The target is a BrnT family toxin from Spirochaetales, or possibly one domain of it. Such toxins belong to bacterial toxin–antitoxin systems.

Target sequence: MRLDGIDWDDEKNATNKRLHHVDFEDAQYIFWDGNRLEREDKSEGNTSGEERWQTLGMVGKTLFVVYAERGNAKRIITARIATKKERRSYNGYYQIEGEGWTKAT

The site takes in helical residues D26, Y29, W32 and N91, strand residue M58, and loop residues including D33, G34, N35, V59, G60 and K61. It offers aromatic rings, exposed backbone and charges of both signs.

The binder is a nanobody of 117 residues, numbered sequentially rather than by an antibody scheme.

Starting design: QVQLVESGGGLVQAGGSLRLSCAASGITSGIAYMAWYRQDPGKQRALVARIYIDGKAFYDDSVKGRFTISRDNAKNTVHLQMNSLKPEDTAVYYCNAYDLSSRVNYWGQGTQVTVSS

Folding the sequences together gives this model.
Amino acid sequence: MRLDGIDWDDEKNATNKRLHHVDFEDAQYIFWDGNRLEREDKSEGNTSGEERWQTLGMVGKTLFVVYAERGNAKRIITARIATKKERRSYNGYYQIEGEGWTKAT
Amino acid sequence: QVQLVESGGGLVQAGGSLRLSCAASGITSGIAYMAWYRQDPGKQRALVARIYIDGKAFYDDSVKGRFTISRDNAKNTVHLQMNSLKPEDTAVYYCNAYDLSSRVNYWGQGTQVTVSS
Repeated sequence: MRLDGIDWDDEKNATNKRLHHVDFEDAQYIFWDGNRLEREDKSEGNTSGEERWQTLGMVGKTLFVVYAERGNAKRIITARIATKKERRSYNGYYQIEGEGWTKAT
Repeated sequence: QVQLVESGGGLVQAGGSLRLSCAASGITSGIAYMAWYRQDPGKQRALVARIYIDGKAFYDDSVKGRFTISRDNAKNTVHLQMNSLKPEDTAVYYCNAYDLSSRVNYWGQGTQVTVSS
């Protein structure tokens, strides 16, 4: 079941589950995490030309999610468990390390 | 005025059970999720379990199979049934509620859970 304003490609979800063991059905709840961090995805892996965003947020575990804005919807592209460094950023270190993270408002 | 009031904490022997309860008052819009966090001395609060308004629940791996979170949306109440308690479950437990519309996190005062061997 997809939350309002959230979408994804079913084949990408199947690949994501195989590679990262994270289901987009669970990952979509990251957008309801009141403490989530966001930053623009300017990585070289973004070849689509779409504006993409990276999000760190809690869904049982701290997750790292990449999504694109499509009209009024957020399209989940990838989702994985956050690294130790990313988890530190989420838990407050983003204010010190400055890696471009801001709290979602 | 929004208030979250926790109850049900206390002292229990290892292997025992406790049921934590939290009632949210003063909130008139839908609460996107309610949750229980724990805090150990000198550490940040850590998520134990979270339940969303649609009933979807997530658990920390350390409590899966032992703890069950539930909510009553009509009463804005959340419960944590804690079974098979271990000494390492000893902590202050905090109730948390998130209102998506206002983007405000509300927190309770905390309730002590102590599990003795």

All structures and effects on binding described here are computed, and none is measured. Each variant is built from and compared with the reference, the best design so far, which is initially the starting design. Swaps are always in the binder.

## Positions 52 and 98

Swapping Y to F at position 52 and Y to V at position 98 gives a variant that ranks worse. In CDR2, F52 lies against the target's Y29 and W32 as the tyrosine did. In CDR3, the short V98 only grazes the target's G34, on which Y98 rested. The binder's R103 also comes near the target's R36, pairing like charges. Any of these changes, or the missing hydroxyl at 52, could contribute, and the starting design remains the reference.

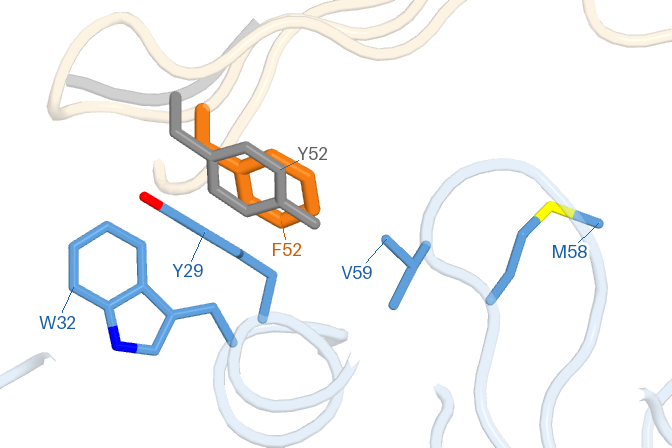
Y to F at position 52 near the target's Y29, W32, M58 and V59, with the old side chain gray, the new one orange and target residues blue. Only one of the repeated predictions is pictured each time, with dashes for its possible hydrogen bonds; the text follows the consensus of the predictions, so the two can differ.

## Positions 32 and 103

Together, A to L at position 32 and R to G at position 103 are predicted to stabilize the complex greatly. In CDR1, alanine hardly reached the target's W32, whereas leucine packs against it. In CDR3, R103 only brushed the target's T105, and glycine makes no lasting contact. Covering more of the tryptophan plausibly helps, as may removing a long, charged side chain that did little, but the two effects are not separated. This variant becomes the reference.

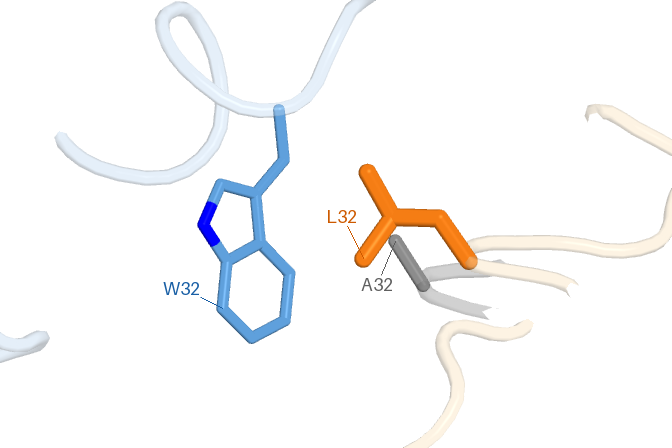
A to L at position 32, beside the target's W32.

## Positions 54 and 98

With D to S at position 54 and Y to E at position 98, the design ranks far worse. The binder's D54 hydrogen-bonded to the target's Y29 and lay against Y29 and W32, while Y98 covered G34. Serine may be too short for that bond, and glutamate replaces a ring with a charge. The variant cannot be placed reliably on the target, so both explanations are conjecture.

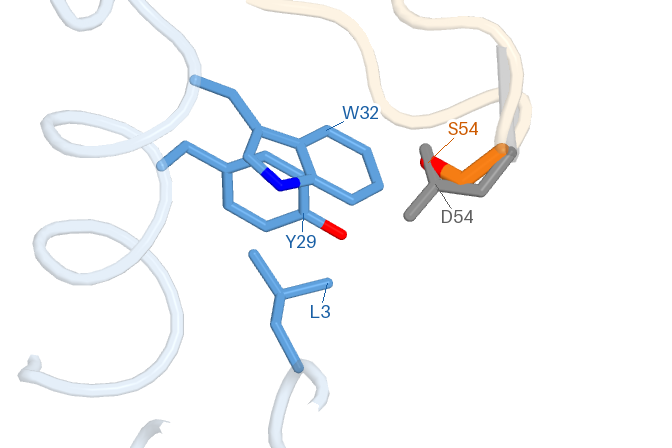
D to S at position 54, overlaid on the reference pose near the target's L3, Y29 and W32.

## Position 52

A single swap, Y to W at position 52, is predicted to destabilize the complex severely. The binder's Y52 sat against the target's Y29 and W32, but with tryptophan no dependable binding mode emerges. The larger ring system may not fit a space that suits tyrosine.

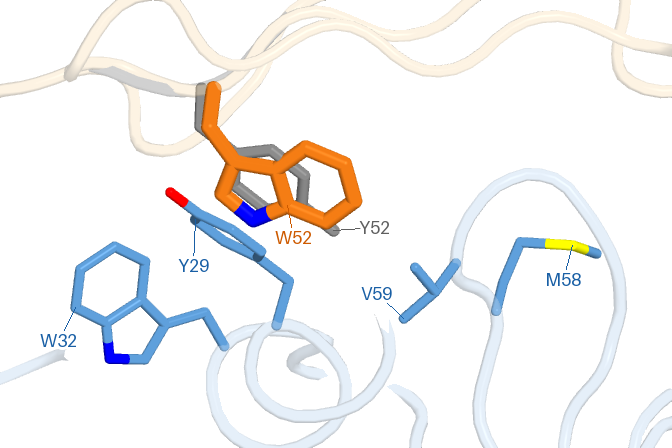
Y to W at position 52, with the target's Y29, W32, M58 and V59.

## Position 98

The variant with Y to I at position 98 is predicted to bind more weakly. Isoleucine loses steady contact with the target's G34, and three neighbouring interactions also disappear: binder Y33 with the backbone of target G34, binder R50 with target D33, and binder N105 with target N35. Glycine leaves its backbone open to a flat ring, so Y98 may hold this target loop in place for its other partners.

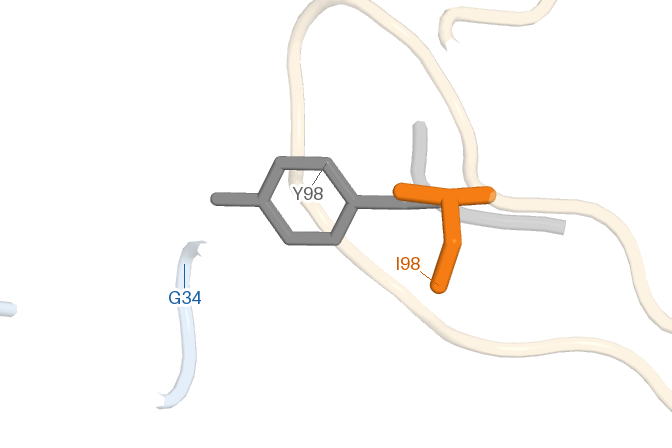
Y to I at position 98, next to the target's G34.

## Positions 58 and 98

Combining F to Y at position 58 with Y to W at position 98 ranks far worse. In the reference, the binder's F58 in CDR2 contacts the target's D26, Y29, V59 and G60, and Y98 rests on G34. Both swaps keep an aromatic ring but add bulk, which could crowd either site. The modelled complex is too uncertain to show which.

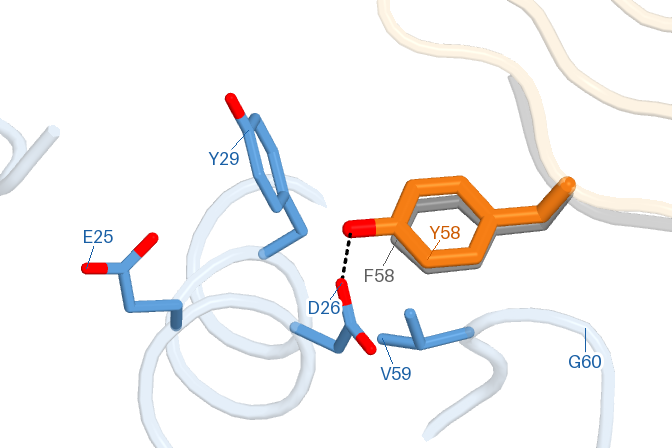
F to Y at position 58, among the target's E25, D26, Y29, V59 and G60.

## Positions 33 and 105

Y to K at position 33 with N to R at position 105 is predicted to weaken binding sharply. The binder's Y33 hydrogen-bonded to the backbone of the target's G34, and its N105 to the target's N35. Long, flexible cations may reproduce those bonds poorly, even with the acidic target D33 nearby. The variant has no reliable placement from which to judge new contacts.

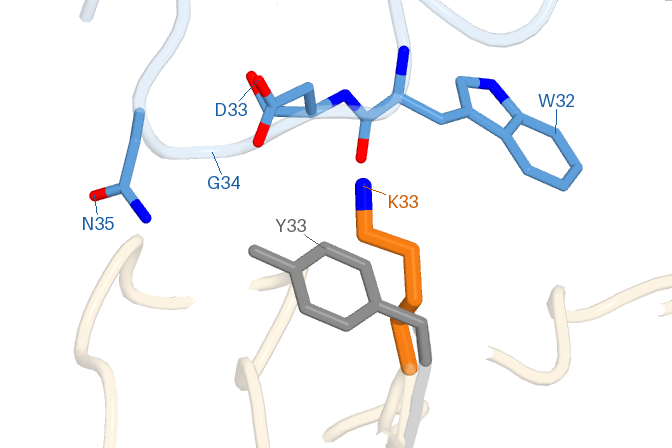
Y to K at position 33, overlaid on the reference pose near the target's W32, D33, G34 and N35.

## Position 31

Swapping I to L at position 31 ranks better. Neither side chain at this CDR1 position makes steady contact with the target, so the contacts do not explain the gain. An indirect effect on the loop carrying the binder's L32 and Y33 is possible. The swap is carried forward in the new reference.

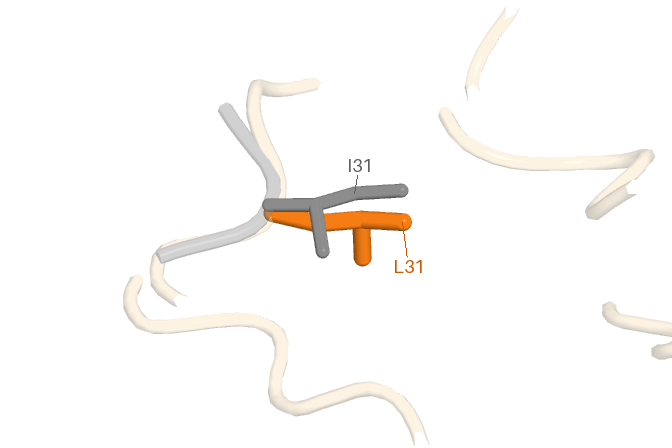
I to L at position 31, with no target residue close enough to be drawn.

## Positions 54 and 59

D to P at position 54 and Y to F at position 59 are together predicted to destabilize the complex markedly. Proline still touches the target's W32 but loses aspartate's hydrogen bond and packing with Y29, and the binder's I53 loses contact with W32. Either ring at position 59 merely skims the target's G60, while the binder's Q44 gains packing on target N91. The losses cluster around position 54, suggesting that proline disturbs CDR2, although it is not tested alone.

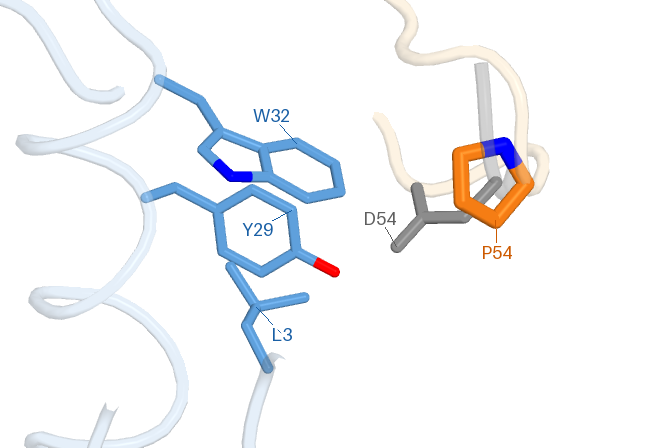
D to P at position 54, near the target's L3, Y29 and W32.

## Positions 33 and 54

A variant carrying Y to Q at position 33 and D to F at position 54 ranks far worse. The binder's Y33 lay against the target's D33 and bonded to the G34 backbone, while D54 bonded to target Y29. Glutamine lacks the ring, and phenylalanine cannot replace aspartate as a hydrogen-bond acceptor. Either loss might explain why no convincing arrangement of the complex is found.

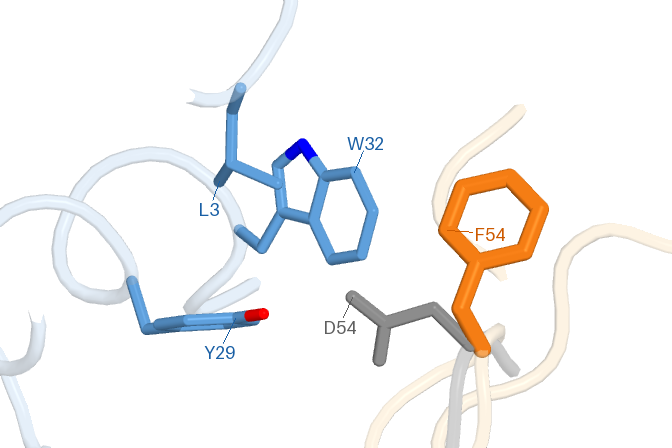
D to F at position 54, overlaid on the reference pose near the target's L3, Y29 and W32.

## Position 52

Y to H at position 52 is predicted to make binding much weaker. Histidine contacts the target's Y29 and W32 just as tyrosine does, so the partners alone do not explain the drop. Its smaller, more polar ring probably covers them less well. Taken with the tryptophan variant, this suggests a narrow tolerance of size and shape.

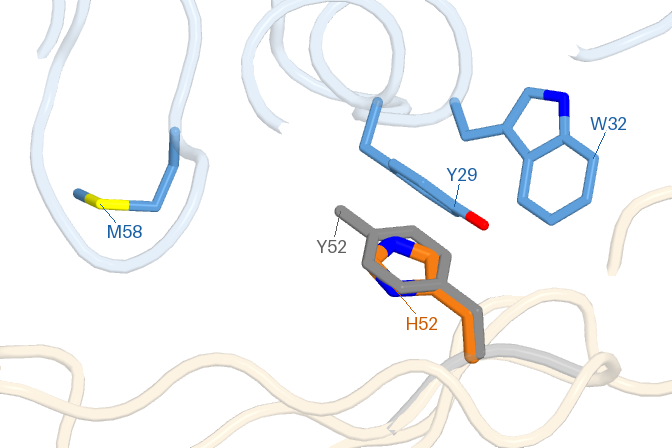
Y to H at position 52, with the target's Y29, W32 and M58.

## Positions 58 and 98

The pairing of F to H at position 58 and Y to S at position 98 ranks far worse, and yields no trustworthy placement. Histidine brings polarity to where the binder's F58 spanned the target's D26, Y29, V59 and G60, and serine removes the ring that covered target G34. Both plausibly reduce packing, in unknown proportions.

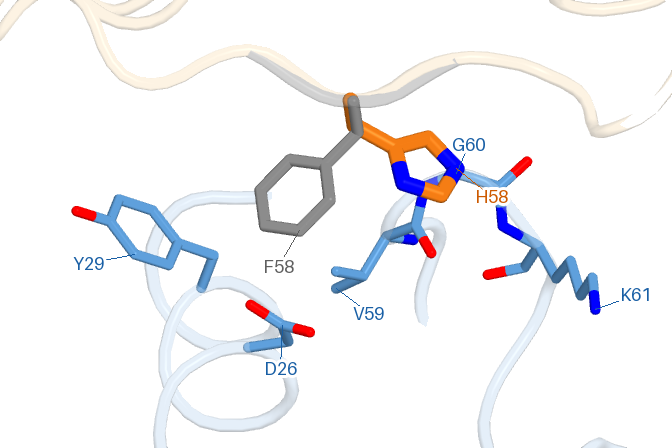
F to H at position 58, overlaid on the reference pose near the target's D26, Y29, V59, G60 and K61.

## Positions 56 and 105

With K to I at position 56 and N to H at position 105, the binder is predicted to bind far more weakly. In CDR2, isoleucine keeps lysine's packing on the target's Y29 but cannot form its salt bridge with D26. H105 retains the hydrogen bond to the target's N35 and adds packing there. The lost charge pair is the likelier cause, though this variant cannot establish it.

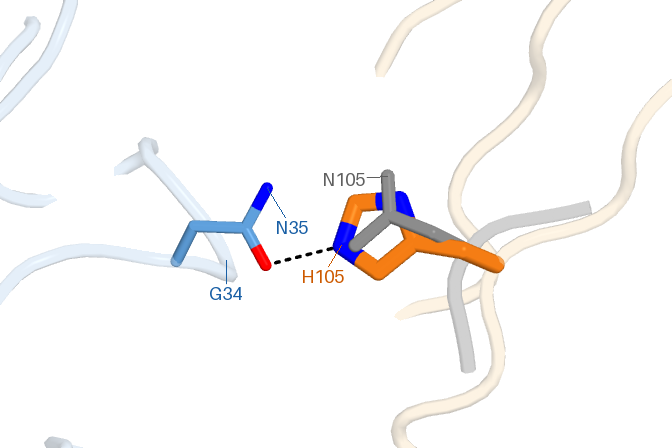
N to H at position 105, beside the target's G34 and N35.

## Position 56

On its own, K to V at position 56 ranks far worse. Like isoleucine, valine stays against the target's Y29 and gives up the salt bridge to D26. A change here is therefore enough for a large predicted loss, and both variants suggest that hydrophobic contact cannot replace lysine's charge.

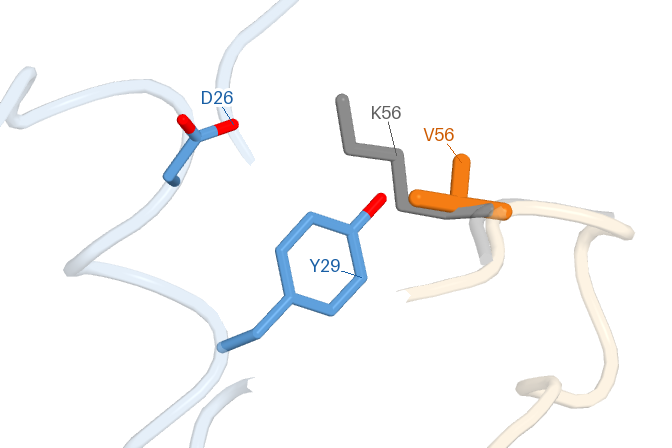
K to V at position 56, facing the target's D26 and Y29.

## Positions 53 and 58

Swapping I to S at position 53 and F to I at position 58 is predicted to destabilize the complex strongly. The binder's I53 packed against the target's W32, and F58 stretched across D26, Y29, V59 and G60. Both replacements offer less nonpolar surface, a possible reason, but the variant's position on the target is too uncertain to confirm it.

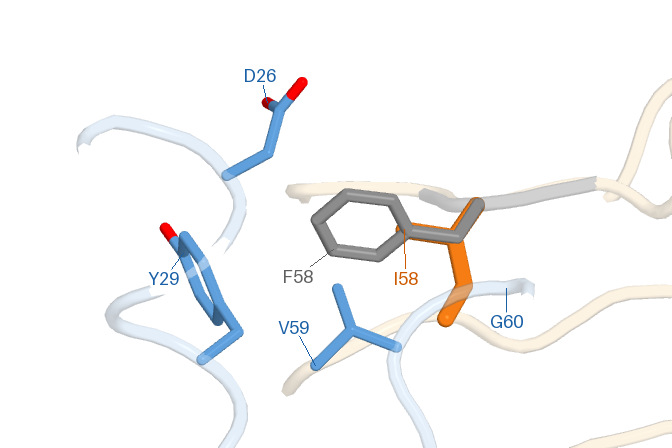
F to I at position 58, overlaid on the reference pose near the target's D26, Y29, V59 and G60.

## Positions 52 and 98

Y to H at position 52 combined with Y to L at position 98 ranks far worse. These swaps remove the tyrosines that met the target's Y29 and W32, and its G34, respectively. Histidine alone was already costly but left a defined complex. Here none is reliably found, hinting that leucine adds to the damage.

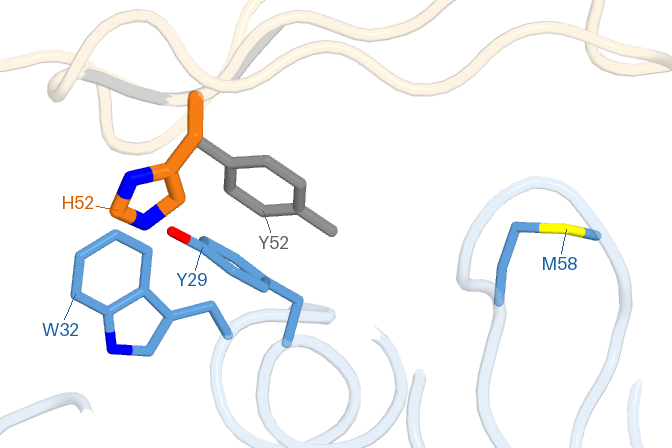
Y to H at position 52, overlaid on the reference pose near the target's Y29, W32 and M58.

## Position 52

The variant with Y to V at position 52 is predicted to bind much more weakly, and has no clear binding mode. Valine is probably too short to span the target's Y29 and W32 as tyrosine does, so hydrophobicity alone appears insufficient.

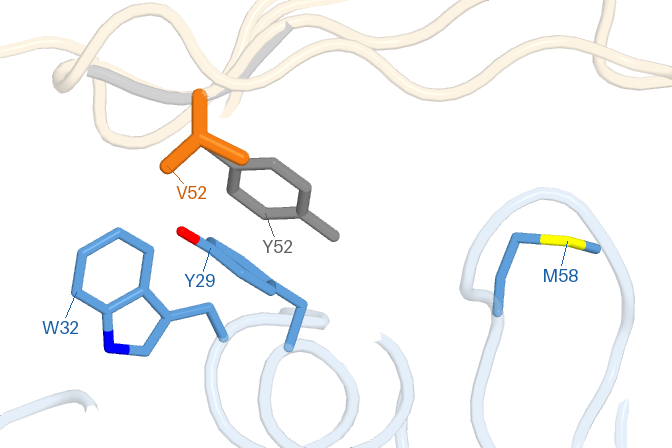
Y to V at position 52, overlaid on the reference pose near the target's Y29, W32 and M58.

## The resulting design

The best design overall carries I to L at position 31, A to L at position 32 and R to G at position 103. It ranks far better than the starting design, and its interface is predicted with confidence.

Final design: QVQLVESGGGLVQAGGSLRLSCAASGITSGLLYMAWYRQDPGKQRALVARIYIDGKAFYDDSVKGRFTISRDNAKNTVHLQMNSLKPEDTAVYYCNAYDLSSGVNYWGQGTQVTVSS

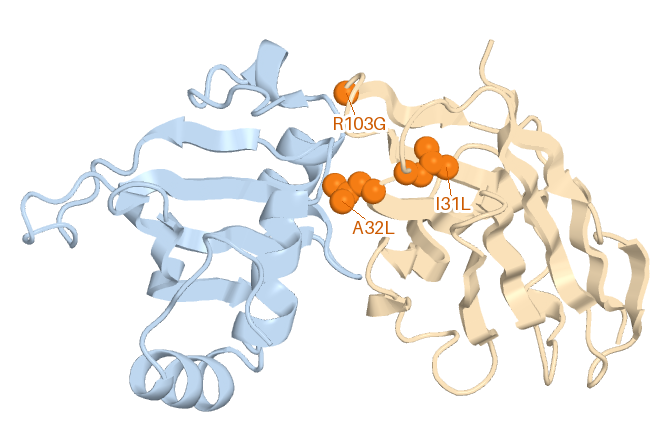
The whole final complex, with the target pale blue, the binder pale orange and side chains that differ from the start as orange spheres.

## What the target asks of a binder

The predictions favor close packing around the target's Y29 and W32, supplied mainly by CDR2. The clearest preferences are tyrosine at binder position 52, where larger, smaller and more polar side chains all fare worse, and lysine at 56, opposite target D26. In CDR3, the ring of Y98 over target G34 appears to support the polar contacts along that loop.

Evidence from paired swaps is less direct. It favors leucine at 32 and isoleucine at 53 against target W32, aspartate at 54 bonding to target Y29, and phenylalanine at 58 across target D26, Y29, V59 and G60. It also favors Y33 and N105 as hydrogen-bond partners for the target loop, and glycine at 103. Leucine at 31 helps without a steady contact. The binder's R50 and D61 form salt bridges with target D33 and K61, Q44 bonds to the backbone of target N91, and L47 packs on target M58 and G60, but none of these is tested by a swap.

The predictions argue against resizing the aromatic contacts or trading charged and hydrogen-bonding side chains for hydrophobic ones. They favor keeping that core intact and making changes at its edge.